# Side-chain edits in a nanobody designed against a Megamonas tetratricopeptide repeat protein

The target was a tetratricopeptide repeat-containing protein from Megamonas.

Target sequence: MFSFLKNLFGTNNNENSDNENIKKTIDTESLEKEFIQLKEQLSTSNDNNIIEILNKLGEVCTNLNKIDDAISYYEQSLKKQPTLGKASTDLLKLYNIKRKEASLAKDDNLIQFYLEKIDNLMKLNKETMKKSITY

Starting nanobody, numbered sequentially along the chain: DVQLVESGGGLVQAGGSLRLSCAASGFPLGLYDMYWGRQAPGKGREWVSGIIVSTGSLYYADSVKGRFTISRDNAKNTLYLQMNNLKPEDTALYYCARERNPFEDDYYWGQGTQVTVSS

Co-folded model of the target and the binder:
């Protein structure tokens, strides 16, 4: 129920204000256009395509260095359809990026927060693997 | 050890107000999405309000919109629900909740505080 509300309220409102070309040579304008198109597709999509759209949003946000948004989209994807594929491995990488940043900042609460996220993903992966083995 | 302890419930006449508190321990409340839910006698549990940390967005069920206000005080590690213009149909056991597993509908729950609205 509340995951649907996260989609409605937009999970990317906590982006930093530093969105200029300070960052890099990546084609940010092309990625921003793709992000907008995917968001619109998400709001109008039926259940058949939503997983693919969420995974693409995760990838685009990662490439835009919007790590919190990328995490949210991958979490939503794996909640709807658990998989051991790219969405799971990408989400684990993103959690570890955030945990490492918290470690460098010596933020014990935030370290524990992302360790808990990693734990939950590992539990999901174990359950997903068990289902695949029984067939 | 995650704990959530609700307080502030009671008996109130219709049109009255109550403020519920949820004292959190074992985790920093400001990092987690937090929710209020309720369960009326003989009915299932329903969501009432929530705070989404990543966006700062607030959620309200249609039945309480304009009457209830969710807030928090991170320094006191406490979540609040201000309930105004209470109606008999608001009578329920009210719970606060923290998301436990983002891949499932799995939550830590408090034991709840009873709100009873007399006509």

All structures and outcomes described here were computed predictions, not laboratory measurements.

1. The first design carried P102Y in CDR3, where the binder's Pro102 had rested against target Glu75 and Asn120. The edit seemed to help predicted binding greatly, and this design became the incumbent. Tyr102 lay against target Lys6, Glu75 and Lys79, with a backbone hydrogen bond to Lys79. Nearby, binder Glu104 traded an unfavourable approach to target Glu127 for a salt bridge with Lys123. The gain probably reflected both the ring's reach and a rearranged loop.

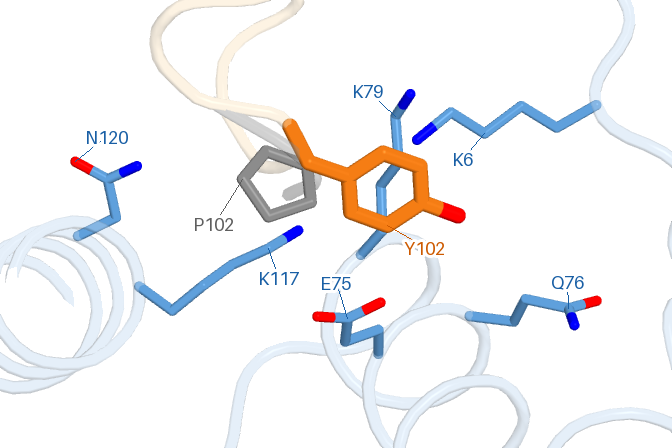
P102Y is shown with target Lys6, Glu75, Lys79 and Asn120, the old side chain gray, the new one orange and the target residues blue. Here and below, any dashes link polar atoms that lie close in one sampled model; the text follows the consensus of the predictions, so the two can differ.

2. F103T replaced the CDR3 phenylalanine that sat among target Glu75, Leu78, Lys79, Asn120, Leu121 and Leu124. Predicted binding strength was far lower than for the incumbent. The variant could not be placed reliably on the target. A small, polar threonine was presumably unable to cover this leucine-rich patch.

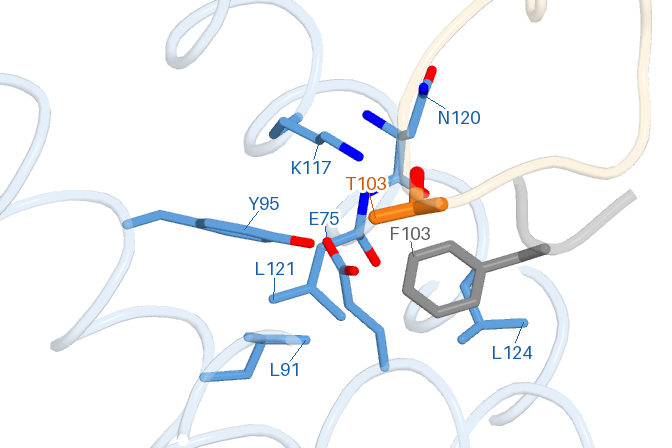
F103T is laid onto the incumbent's pose, near target Glu75, Leu121 and Leu124.

3. L31V shortened a CDR1 leucine that touched target Asn109, Leu110 and Phe113. Modelled binding moved sharply downward relative to the incumbent, and no dependable pose emerged. Valine is also hydrophobic, so the loss suggested that this patch needed leucine's length or shape.

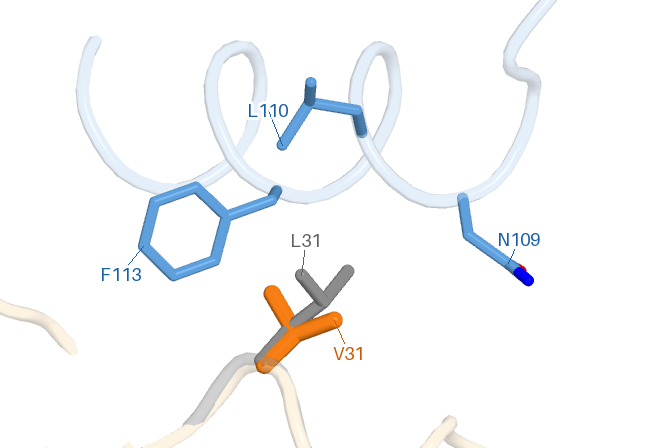
L31V is overlaid on the incumbent's pose beside target Asn109, Leu110 and Phe113.

4. D33S removed a CDR1 carboxylate that formed a salt bridge with target Lys6. The edit seemed to do little to predicted binding, and the incumbent stayed. Ser33 had no steady partner, the pose shifted, and binder Glu99 and Tyr102 also lost touch with target Lys6. That lysine apparently contributed little.

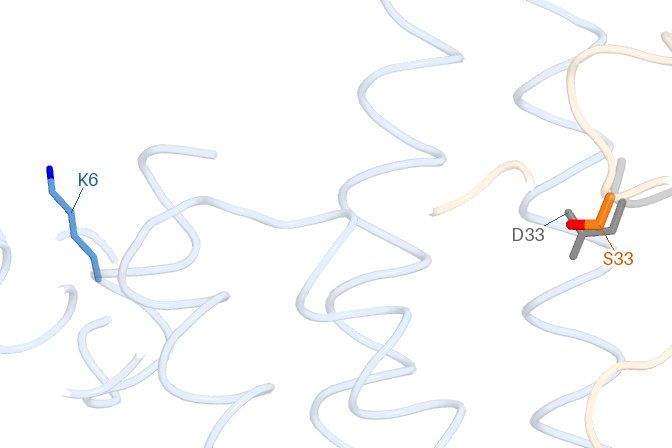
D33S is shown with target Lys6.

5. Y102D and D106Y were combined in CDR3, where Tyr102 had engaged target Lys6, Glu75 and Lys79 and the binder's Asp106 had no steady contact. Computed binding strength fell far below the incumbent's, with no credible placement. Losing the ring at 102 was a plausible cause, despite the lysines available to an aspartate, but the two edits were not separated.

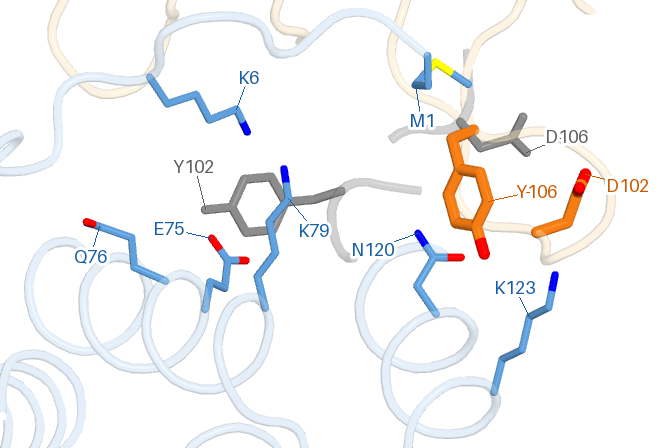
Y102D and D106Y are laid onto the incumbent's pose, with target Lys6, Glu75, Lys79 and Lys123.

6. P28N and F103I altered the CDR1 proline beside target Asn109 and the CDR3 ring against target Leu78, Leu121 and Leu124. Modelled binding moved steeply downward from the incumbent, and the pose was uncertain. Together with design 2, this suggested that a branched side chain could not replace the flat ring, although P28N may have shared the blame.

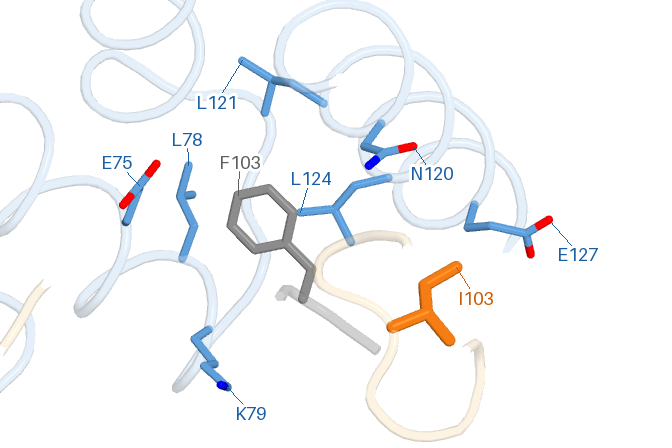
F103I is shown among target Leu78, Lys79, Leu121 and Leu124.

7. N101Y enlarged a CDR3 asparagine that lay against target Asn120. The edit seemed to hurt predicted binding badly and was dropped. No trustworthy complex was obtained, but a bulky ring may have crowded the loop where it approached the target helix.

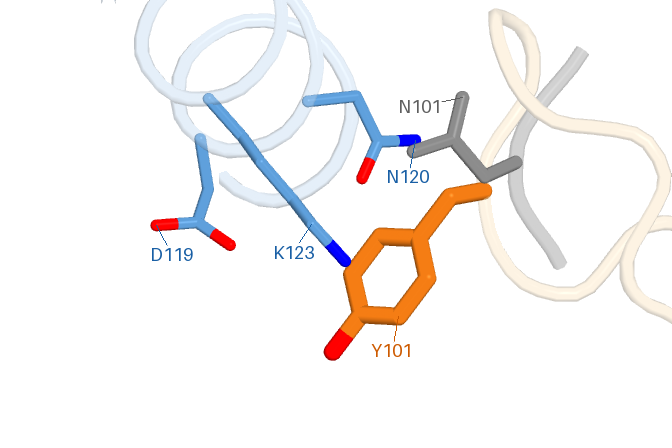
N101Y is shown with target Asp119, Asn120 and Lys123.

8. G50I added a side chain to a CDR2 glycine that made no steady target contact. Predicted binding strength was much lower than for the incumbent, and the binder had no settled placement. The contacts did not explain this; isoleucine might have disturbed the nanobody's own packing.

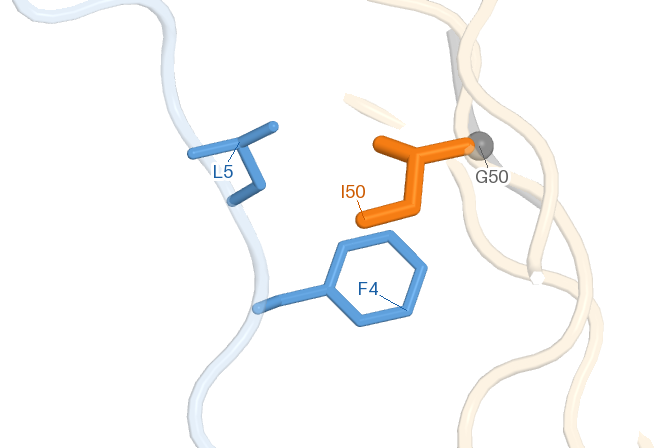
G50I is overlaid on the incumbent's pose near target Phe4 and Leu5.

9. S54Y changed a CDR2 serine with no steady partner, while Y102P removed the tyrosine touching target Lys6, Glu75 and Lys79. Modelled binding dropped far below that of the incumbent. Binder Tyr54 reached target Asp68 and Ser72, but binder Pro102 returned to target Glu75 and Asn120, and its neighbours Phe103 and Glu104 lost their packing against target Lys79 and Lys123, respectively. Given design 1, the restored proline was the likely cause.

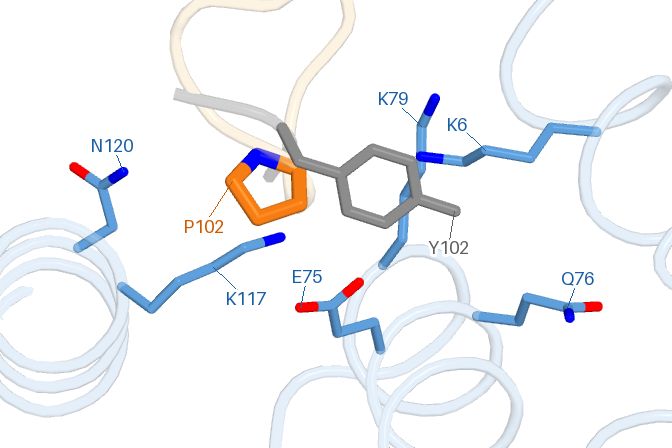
Y102P is shown with target Lys6, Glu75, Lys79 and Asn120.

10. R100K, at a CDR3 arginine with a backbone hydrogen bond to target Asn120, was paired with Y102P, which again removed the ring beside target Lys79. The pair seemed to hurt predicted binding severely. Binder Lys100 kept the hydrogen bond, but the pose shifted and Pro102 touched only Glu75 of the target. The proline was again the likelier cause, though R100K was never tried alone.

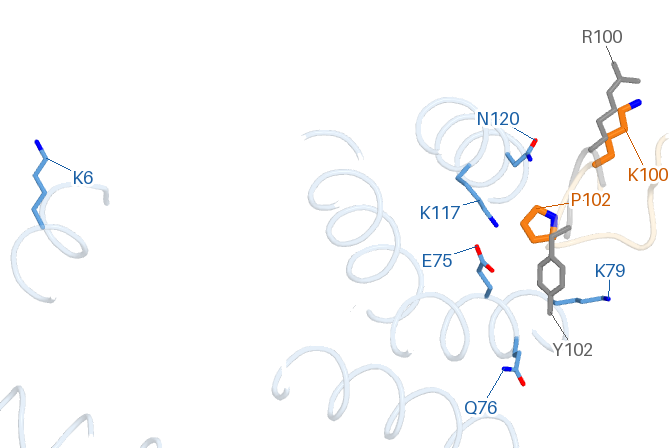
Y102P and R100K are shown with target Glu75, Lys79 and Asn120.

11. E104Y replaced the CDR3 glutamate that formed a salt bridge with target Lys123. Predicted binding strength was higher than for the incumbent, and the edit was carried forward with P102Y. Tyr104 lay against target Lys123 and Leu124, and binder Asn101 gained a hydrogen bond to target Asn120. Covering the leucine and the lysine's aliphatic stem probably outweighed the lost charge pair.

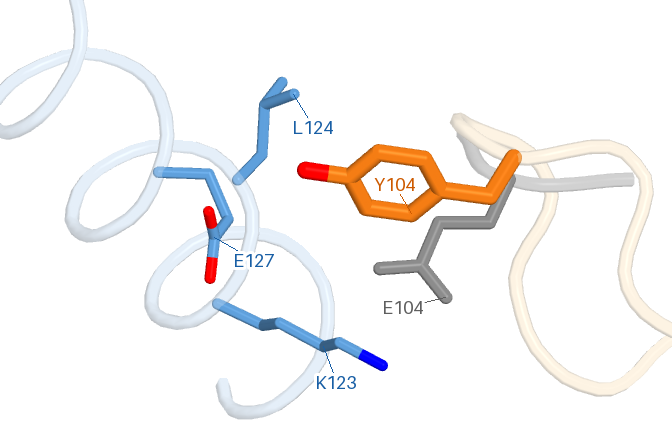
E104Y is shown with target Lys123, Leu124 and Glu127.

12. P28A and T55Y changed the CDR1 proline touching target Asn109 and a CDR2 threonine without steady contact. Modelled binding moved upward, and both edits entered the incumbent. In a shifted pose, binder Ala28 still touched target Asn109, binder Tyr55 hydrogen-bonded to target Ser72 and Gln76, and binder Gly26 gained a backbone hydrogen bond to target Gln112. A freer CDR1 backbone, a longer CDR2 side chain, or both could have been responsible.

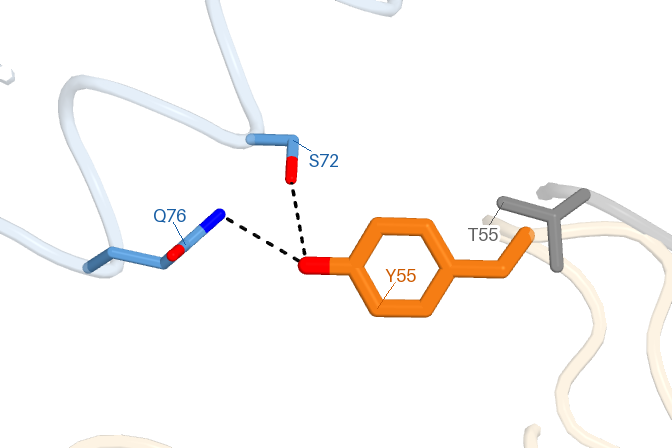
T55Y is shown with target Ser72 and Gln76.

13. Y32F and Y102L replaced two binder tyrosines. The first, in CDR1, had touched target Phe113 and hydrogen-bonded to Glu116, while the second had rested on target Glu75 and Lys79. The edits seemed to hurt predicted binding greatly. Phe32 kept its packing without the hydrogen bond, whereas Leu102 kept the backbone bond to target Lys79 but no longer packed against it. The pose shifted, and binder Asn101 lost its hydrogen bond to target Asn120. Either the missing hydroxyl or the missing ring could have mattered.

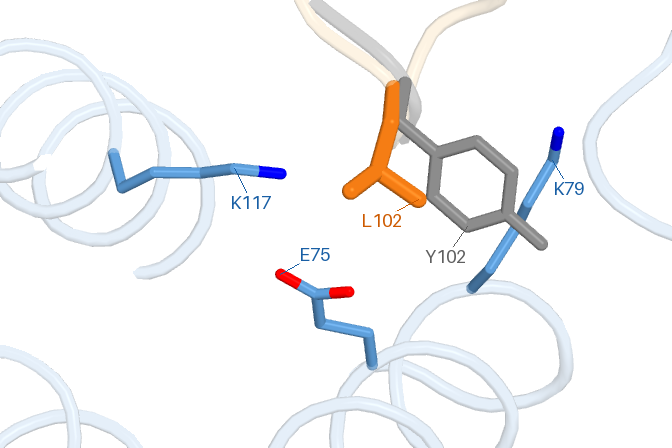
Y102L is shown with target Glu75, Lys79 and Lys117, the earlier binder laid onto the new pose.

14. Y55F removed the hydroxyl from the CDR2 tyrosine that hydrogen-bonded to target Ser72 and Gln76. Predicted binding strength seemed level with the incumbent, which was retained. Phe55 only grazed those residues, so the hydrogen bonds appeared dispensable and were unlikely to explain the gain in design 12.

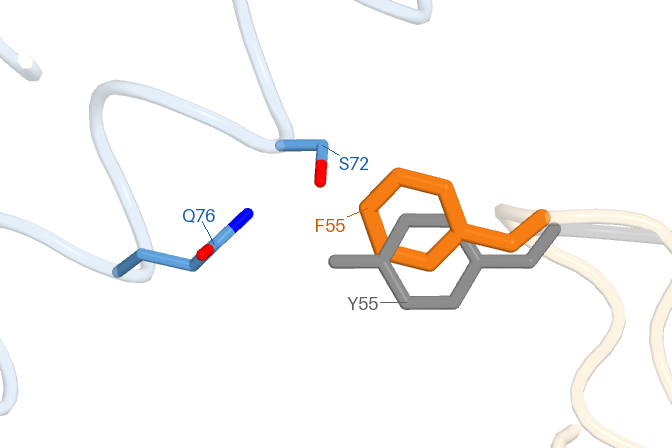
Y55F is shown with target Ser72 and Gln76.

15. N101S and Y102W altered the CDR3 asparagine bonded to target Asn120 and the tyrosine against target Glu75 and Lys79. Modelled binding moved far downward from the incumbent. Ser101 lost the hydrogen bond, while Trp102 spread across target Glu75, Leu78, Lys79, Leu91 and Lys117 and hydrogen-bonded to Tyr95. In the shifted pose, binder Phe103 lost target Glu75, Leu78 and Lys79. The larger ring may have gained its contacts at its neighbour's expense, although N101S could also have contributed.

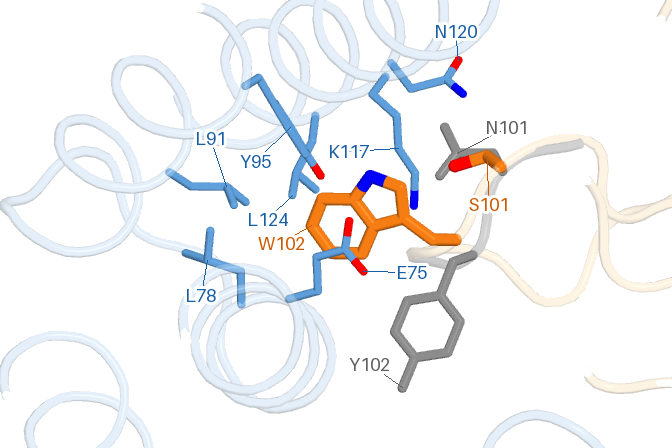
Y102W and N101S are shown with target Leu78, Leu91, Tyr95 and Asn120, the earlier binder laid onto the new pose.

16. F103K put a lysine in place of the CDR3 ring that contacted target Leu78, Leu121, Leu124 and their polar neighbours. The edit seemed to hurt predicted binding heavily, leaving no reliable pose. Burying a charge among leucines and beside target Lys79 was probably costly, even with target Glu75 nearby.

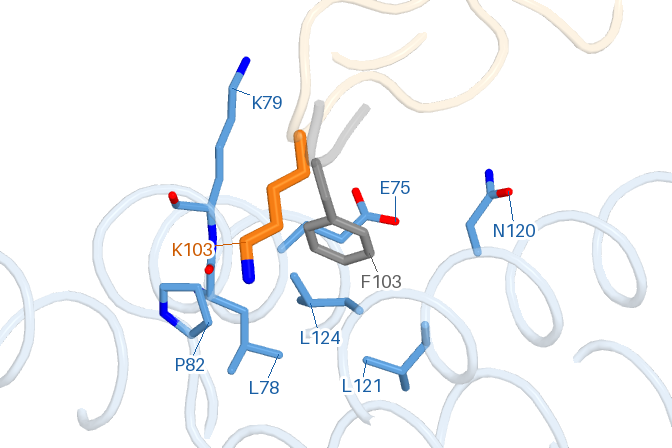
F103K is laid onto the incumbent's pose among target Glu75, Leu78, Lys79, Leu121 and Leu124.

Design 12 ranked best overall. It carried P28A, T55Y, P102Y and E104Y, had a confidently modelled interface, and was predicted to bind far better than the starting nanobody.

Final sequence: DVQLVESGGGLVQAGGSLRLSCAASGFALGLYDMYWGRQAPGKGREWVSGIIVSYGSLYYADSVKGRFTISRDNAKNTLYLQMNNLKPEDTALYYCARERNYFYDDYYWGQGTQVTVSS

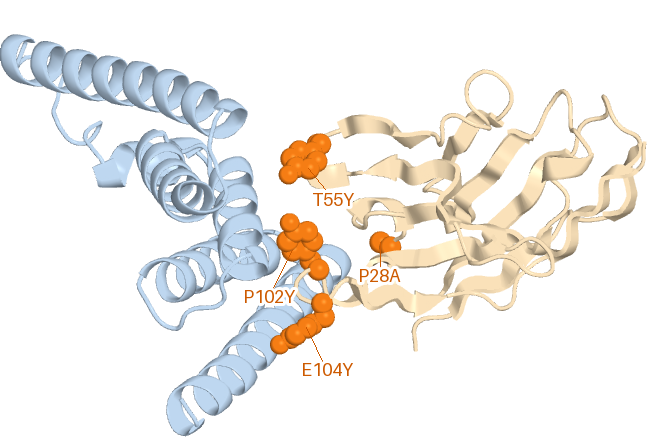
The final complex is shown with the target pale blue, the binder pale orange and the side chains that differ from the start as orange spheres.

The predictions favoured an interface carried by an aromatic run in the binder's CDR3: Tyr102 against target Glu75 and Lys79, Phe103 on target Leu78, Leu121 and Leu124, and Tyr104 over target Lys123 and Leu124. They also favoured a compact Asn101 in the binder beside target Asn120, and the full length of binder Leu31 against target Leu110 and Phe113. The best design kept polar links from binder Tyr32 and Arg98 to target Glu116, and from binder Asp105 to target Lys79, though none was tested alone. Binder Ala28 and Tyr55 were favoured as a pair, while the hydroxyl at 55 and the charge at 33 appeared optional.

In the binder, the predictions disfavoured threonine or lysine at 103, proline at 102, valine at 31, and added bulk at 50 or 101. Aspartate, leucine and tryptophan at 102 and isoleucine at 103 also fared poorly, but each was tried only alongside a second edit.